Biochemist: The target is holo-[acyl-carrier-protein] synthase from Bacillales, and the binder is a nanobody, numbered sequentially along its chain.

Target: MIIGTGIDLIELDRIEKLLYKKKFIERILTKMEQEAFYNKGSEQRKKEFLAGRFAAKEAYAKATGLGIGQYLSWQDIEILNDGTGKPIINVKADHRIHLSITHTKKYAAATVTIESLSG

Starting design: QVQLQESGGGLVQAGDSLRLSCTTSGSISSIFSVGWFRQAPGEEREFGASIDFDGDTEYADSVKGRFTISRDNAKNTVYLQMNSLKAEDTAVYYCAAELGPKPPTAENFNYWGQGTQVTVSS

Co-folded model of the target and the binder:
Amino acid sequence: MIIGTGIDLIELDRIEKLLYKKKFIERILTKMEQEAFYNKGSEQRKKEFLAGRFAAKEAYAKATGLGIGQYLSWQDIEILNDGTGKPIINVKADHRIHLSITHTKKYAAATVTIESLSG
Amino acid sequence: QVQLQESGGGLVQAGDSLRLSCTTSGSISSIFSVGWFRQAPGEEREFGASIDFDGDTEYADSVKGRFTISRDNAKNTVYLQMNSLKAEDTAVYYCAAELGPKPPTAENFNYWGQGTQVTVSS
Repeated sequence: MIIGTGIDLIELDRIEKLLYKKKFIERILTKMEQEAFYNKGSEQRKKEFLAGRFAAKEAYAKATGLGIGQYLSWQDIEILNDGTGKPIINVKADHRIHLSITHTKKYAAATVTIESLSG
Repeated sequence: QVQLQESGGGLVQAGDSLRLSCTTSGSISSIFSVGWFRQAPGEEREFGASIDFDGDTEYADSVKGRFTISRDNAKNTVYLQMNSLKAEDTAVYYCAAELGPKPPTAENFNYWGQGTQVTVSS
């Protein structure tokens, strides 16, 4: 049973200004995600990665109904790639979480659908 | 939870200056930027100015050069200095906070104050 959905869209130009702001990177990305971010080979790849992760975490927060804030932080949401390169949300829940991330020249977007495993 | 409280509104004459204050409290470490919006009767809320966590500012064209946004981190307070006020600046002014680097539109701001009336008479 689908118990929540979320979508988010972010302008790459707004993320581009933040690529070198360490405090912002450390707020948004987990340590594992920071390693992946800093290992990207170009500013374009870093921008796409950060924008995609930001949009994905916002979409997840919307899907839960909590929003980012006091009860759900950026650090509580970790997105890693599986063995095929597919991004997977790593959270401790008995829910199945479906994530998709895409980008254009101007935008990154993410969708999240949360399924209950019981019921 | 972020709470915002506006103050400083009132009635002034065209050409006057006025300074609005917005005090933030609660989960303030999560705030990406604080902004001022305004709403004239019968109109939608319109972006005026914002200041982000790093001090970078953004202004709507209609107020650029006349309004200045600033922040006092020690007091958790954001100020809007409004100079050379015009009758068309008459509106309810809202302080709002957003949690990420989104376009400065009302739907992207997560928390709002109650508003303060600014009236500019000719």

How does the nanobody sit?

Structural biologist: Every structure and binding outcome here is predicted, and none is measured. The binder's F32 in CDR1, F53 in CDR2 and P101 in CDR3 cover target L18 and F24, both helical residues. CDR2 carboxylates pair with target R14 and K21. In CDR3, L99 touches target I68, and K102 reaches target D8.

Biochemist: How does P101→I change affinity?

Structural biologist: It probably lowers it sharply. Proline rests on target L18, F24 and F54, whereas the isoleucine variant has no reliable placement. Both residues are nonpolar, so proline's compact ring or backbone constraint may be what matters.

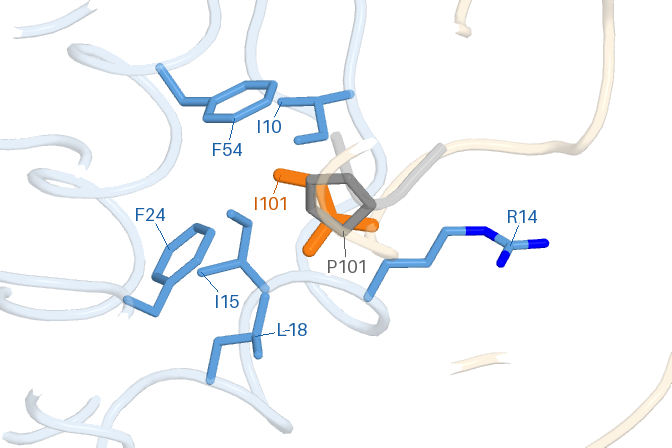
P101→I near target L18, F24 and F54, with the old side chain gray, the new one orange and target residues blue. Dashes in these pictures mark polar contacts in a single prediction; the text goes by what most predictions agree on, which may be fewer bonds.

Biochemist: What would you expect F109→I to do?

Structural biologist: Probably little. Neither side chain at this CDR3 position keeps contact with the target. The binder gains contacts with the target's I68–Q70 loop but loses CDR2 contacts with target K21 and F24, perhaps an even trade. The parent sequence, our best so far, stays.

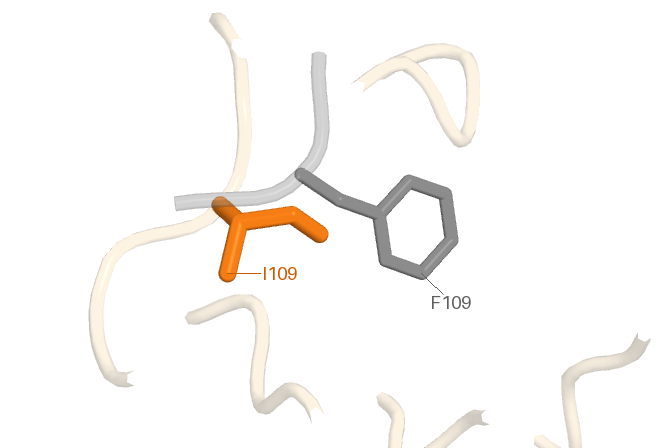
F109→I, with no target residue close enough to show.

Biochemist: Does S29→L/S30→D/K102→R bind more poorly than the parent sequence, or not?

Structural biologist: No, it is predicted to bind more strongly, and becomes the parent sequence. Both CDR1 serines only graze target R27. L29 makes no lasting contact, but D30 forms a salt bridge with target K23 and a backbone hydrogen bond with target K21. R102 keeps lysine's bridge to target D8, adds one to target E58 and hydrogen-bonds to the target's L9 backbone, as suits a broad guanidinium group. The pose also shifts, bringing binder S27 to target K23. No single substitution can take the credit.

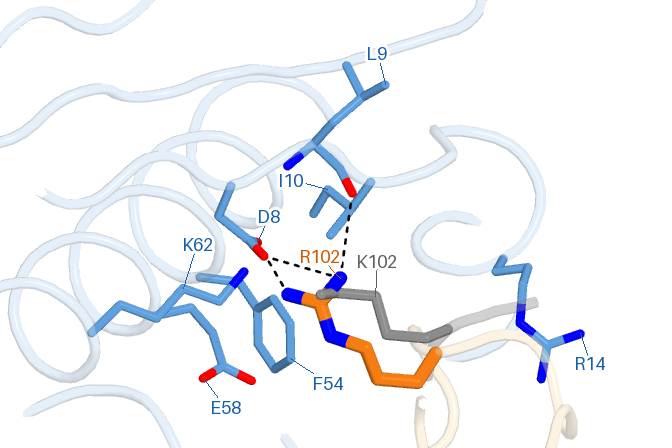
K102→R near target D8, L9 and E58.

Biochemist: Would R102→V be a stronger or weaker candidate?

Structural biologist: Much weaker, it seems. Arginine's salt bridges give way to an uncertain pose. Valine presumably lacks both the reach and the charge for target D8 and E58.

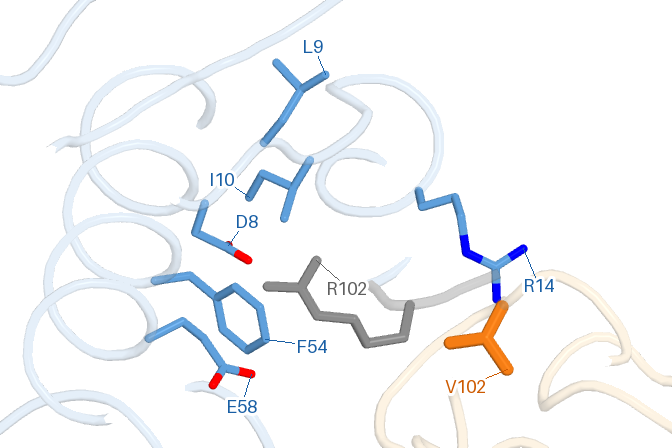
R102→V overlaid on the parent pose, near target D8 and E58.

Biochemist: How does I28→T affect affinity?

Structural biologist: It probably lowers it. This CDR1 isoleucine only brushes target R27. Threonine lies against target K23, while binder S27 loses its hydrogen bonds to that lysine, which may cost more than the new contact provides.

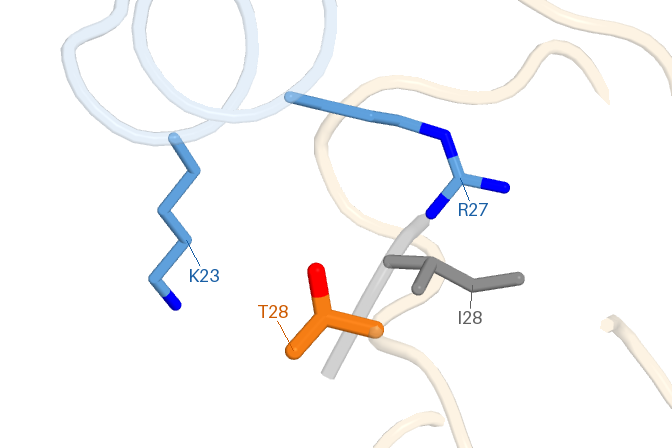
I28→T near target K23 and R27.

Biochemist: What should S27→F/I31→F/P101→Y do to binding?

Structural biologist: Probably weaken it greatly. In the parent sequence, S27 hydrogen-bonds to target K23, I31 nestles among target L18, K21, K23 and F24, and P101 fills a nonpolar patch. The variant finds no convincing pose. The aromatic rings may crowd the interface, but their effects cannot be separated.

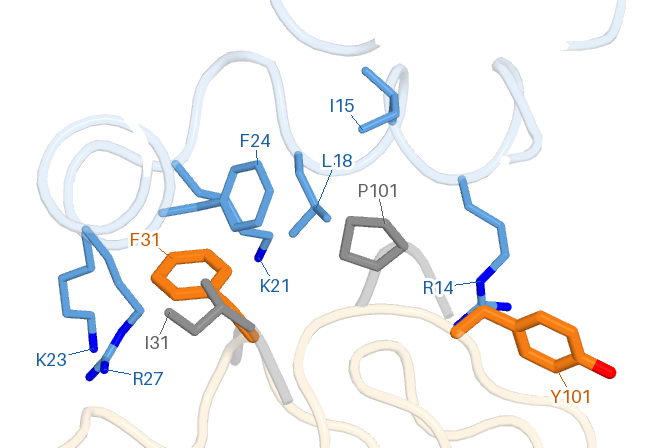
I31→F and P101→Y overlaid on the parent pose, near target L18, K23 and F24.

Biochemist: Is I31→L a poorer binder than the parent sequence, or not?

Structural biologist: Yes, it is predicted to be poorer. Leucine keeps target K21, K23 and F24 but misses L18. Binder S27 loses a hydrogen bond, and CDR2 loses salt bridges to target R14 and K17. The size is unchanged, so branching may affect how CDR1 settles.

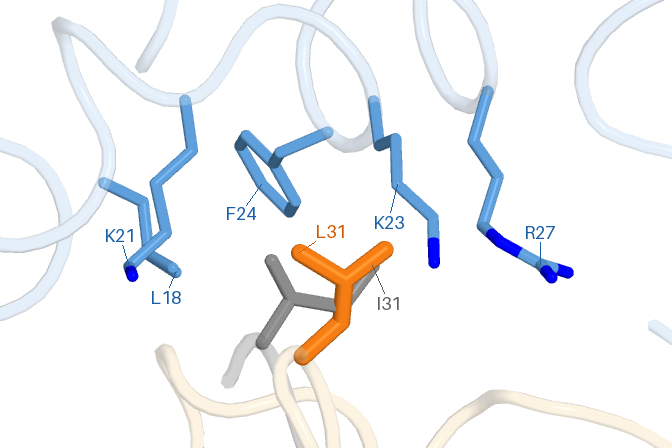
I31→L near target L18, K21, K23 and F24.

Biochemist: Is F109→I a stronger or weaker candidate on the current parent sequence?

Structural biologist: Stronger, it seems, and it is carried forward. Position 109 still has no stable target contact, but binder F53, P101 and R102 gain packing on target K21, R14 and I10, respectively. The effect is presumably indirect and depends on the surrounding sequence. The L18 contact and CDR2 bridges lost with leucine at 31 disappear here too, so they look dispensable.

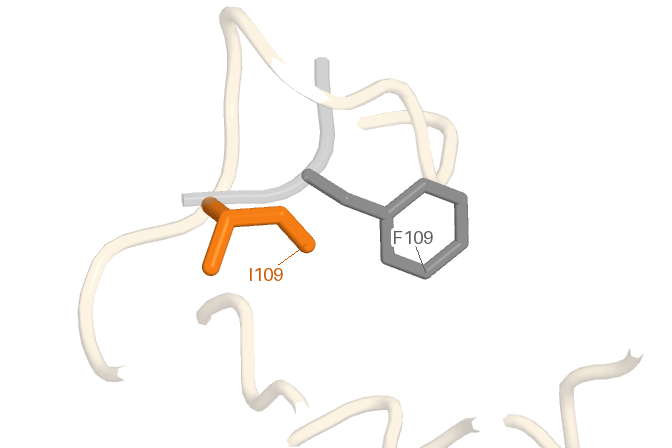
F109→I, with no target residue within drawing range.

Biochemist: How does N110→Y change affinity?

Structural biologist: It probably lowers it a great deal. This CDR3 asparagine hydrogen-bonds to the target's I68 backbone and leans on target W74. Tyrosine touches both and bonds to target E58, but the backbone bond goes, as do hydrogen bonds from binder Q1, S27 and D30. Its bulk may unseat the binder.

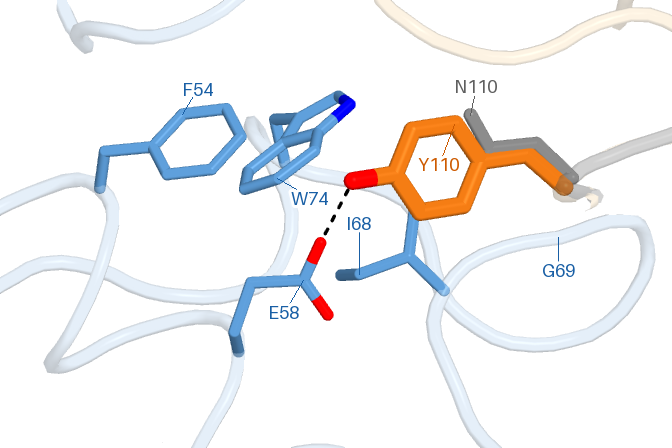
N110→Y near target E58, I68 and W74.

Biochemist: What do you expect from I31→V?

Structural biologist: Probably weaker binding. Valine keeps target K21 and F24 but loses K23 and R27, plausibly because it is shorter. Like charges also approach each other: binder E98 nears target E58, and binder R102 nears target K62.

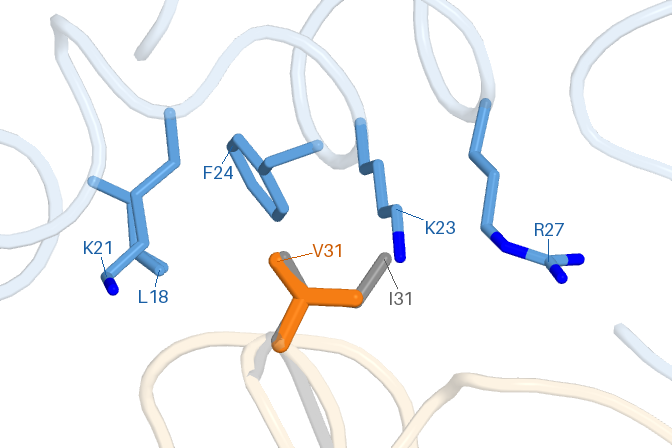
I31→V near target K21, K23, F24 and R27.

Biochemist: Does N110→W bind less well than the parent sequence, or not?

Structural biologist: Yes, far less well in the prediction. Tryptophan holds neither of asparagine's partners, target I68 and W74, and binder S27 loses a hydrogen bond to target K23. As with tyrosine, a large ring seems a poor replacement for a small hydrogen-bonding group.

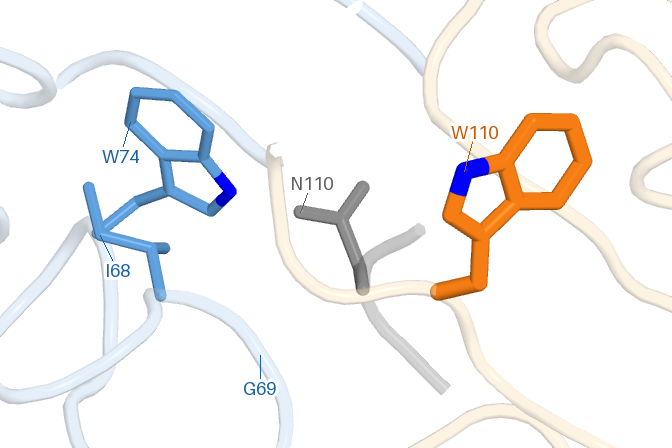
N110→W near target I68, G69 and W74.

Biochemist: Would E98→V be stronger or weaker?

Structural biologist: Much stronger, it seems, making it the new parent sequence. Neither side chain at this CDR3 position holds the target. Binder F32 gains target W74, while Q1 and P101 each lose a contact, which hardly explains so large a gain. Removing a carboxylate that can approach target E58 may help.

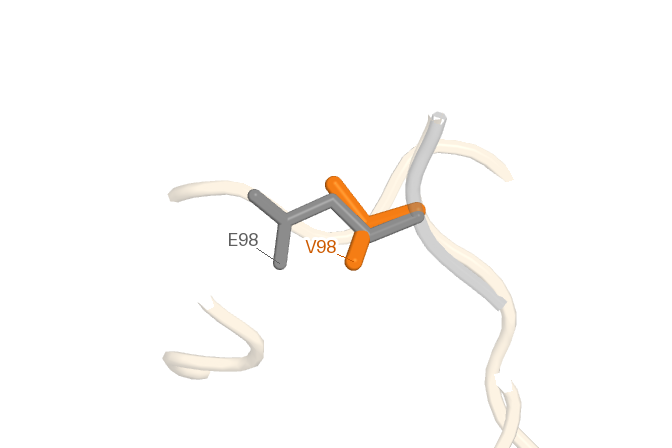
E98→V, with no target residue near enough to display.

Biochemist: What does I31→M do to affinity?

Structural biologist: It probably lowers it. Methionine keeps target K23 and F24 but trades K21 for R27, and binder F32 leaves target W74. Since leucine and valine also fall short, isoleucine's particular shape seems to count.

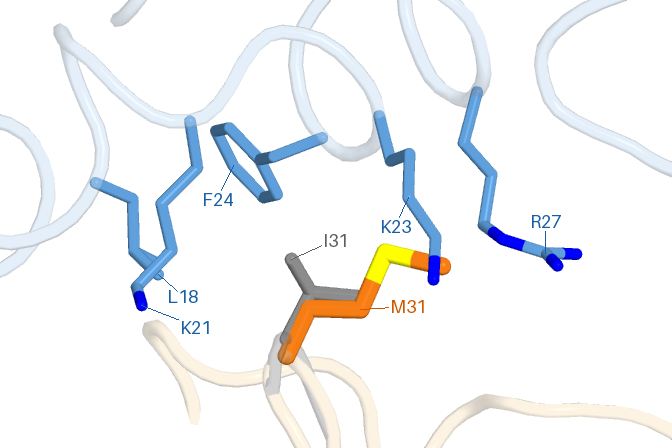
I31→M near target K21, K23, F24 and R27.

Biochemist: What would you expect of I31→D/F32→Y/E107→A?

Structural biologist: Probably much weaker binding. D31 gains a salt bridge with target R27 but loses target K21. Y32 moves from target W74 to R27, and CDR3 position 107 has no steady contact either way. Placing a charge against target F24 may be costly, though this variant does not isolate that.

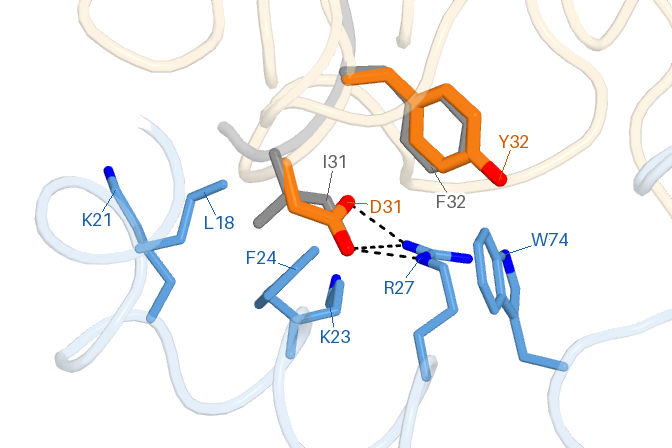
I31→D and F32→Y near target F24, R27 and W74.

Biochemist: Does F53→V/L99→T/N110→S bind more poorly than the parent sequence, or not?

Structural biologist: Yes, it is predicted to bind far more poorly. F53 spans target K17, L18 and K21, while valine touches only L18. L99 packs against target F24, R27, I28 and W74, while threonine loses R27 and I28, though it hydrogen-bonds to W74. S110 keeps the bond to the target's I68 backbone but loses W74. Together, the smaller side chains probably leave the surface underfilled.

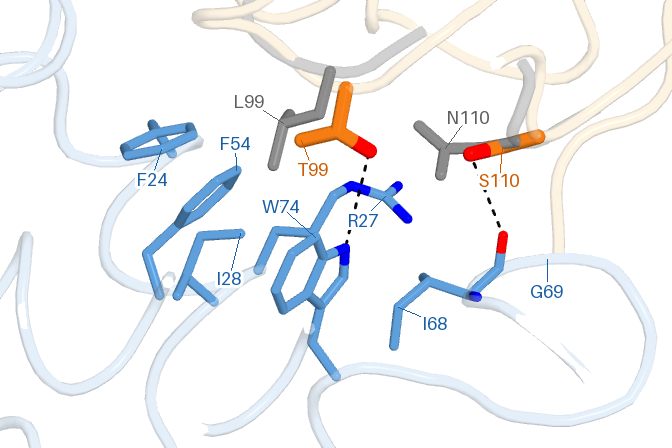
L99→T and N110→S near target F24, I28, I68 and W74.

Biochemist: Is F53→D/D54→W/L99→I a stronger or weaker candidate?

Structural biologist: Far weaker, it seems. No dependable pose emerges. D54 has no persistent contact to lose, but F53 and L99 both pack broadly. A charge beside target L18, added bulk at 54 or different branching at 99 could each contribute.

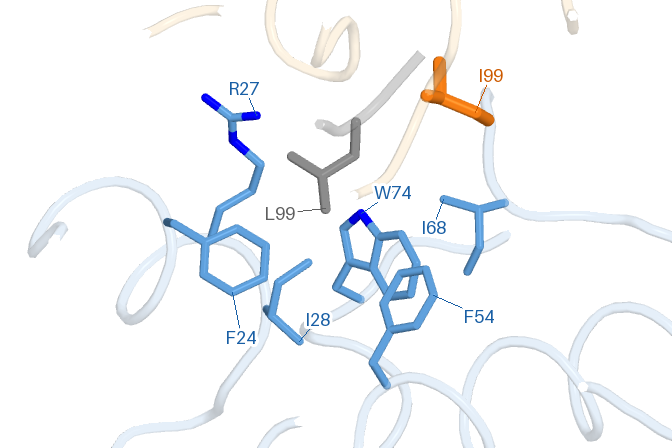
L99→I overlaid on the parent pose, near target F24, I28 and W74.

Biochemist: How does D30→E change affinity?

Structural biologist: It probably leaves it about the same, so aspartate stays. Glutamate keeps the salt bridge to target K23 and packs against it, but loses the backbone bond to target K21. Either carboxylate seems adequate.

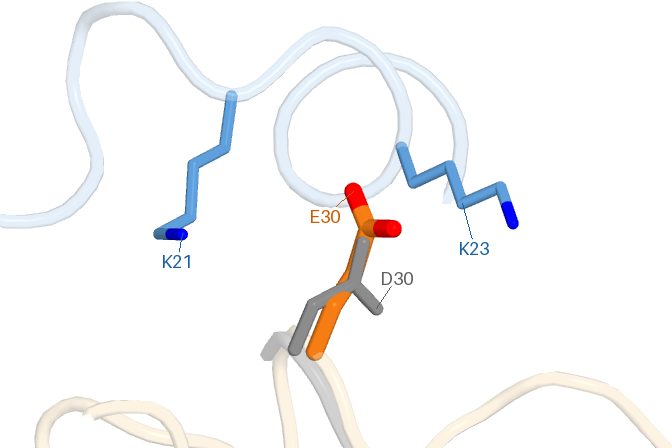
D30→E near target K21 and K23.

Biochemist: What would you expect F32→S to do?

Structural biologist: Probably weaken binding. Serine loses phenylalanine's contact with target W74, and binder L99 comes away from target F24, I28 and W74. The ring may both touch the target and brace L99.

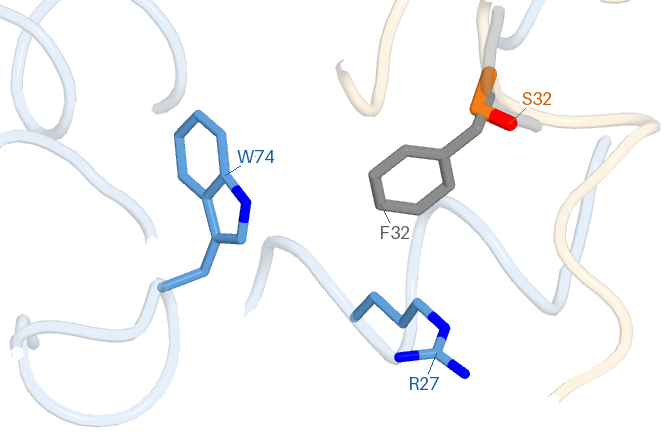
F32→S near target R27 and W74.

Biochemist: Which design is best overall?

Structural biologist: The one carrying S29→L/S30→D/E98→V/K102→R/F109→I. It is predicted to bind far better than the starting design, with a confidently modelled interface.

Final design: QVQLQESGGGLVQAGDSLRLSCTTSGSILDIFSVGWFRQAPGEEREFGASIDFDGDTEYADSVKGRFTISRDNAKNTVYLQMNSLKAEDTAVYYCAAVLGPRPPTAENINYWGQGTQVTVSS

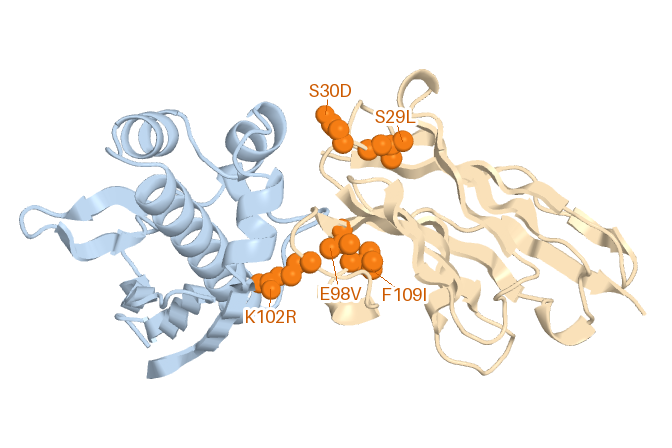
The final complex, with the target pale blue, the binder pale orange and side chains that differ from the start as orange spheres.

Biochemist: So what does this target want from a binder?

Structural biologist: The predictions favor close nonpolar packing edged by polar anchors. Binder P101 covers target I10, I15, L18, F24 and F54, while a long, positive side chain at 102 reaches target D8. Binder I31 and L99 meet target F24, F32 and L99 meet target W74, and F53 lies across target K17, L18 and K21. At the edges, binder S27 and a carboxylate at 30 hold target K23, and the small amide of N110 bonds to the target's I68 backbone.

Away from direct contact, the predictions favor valine at binder position 98, isoleucine over threonine at 28 and, in the later sequence, isoleucine at 109. They disfavor large rings at 110, losing the ring at 32 or the long cation at 102, and even similarly nonpolar replacements for I31 or P101.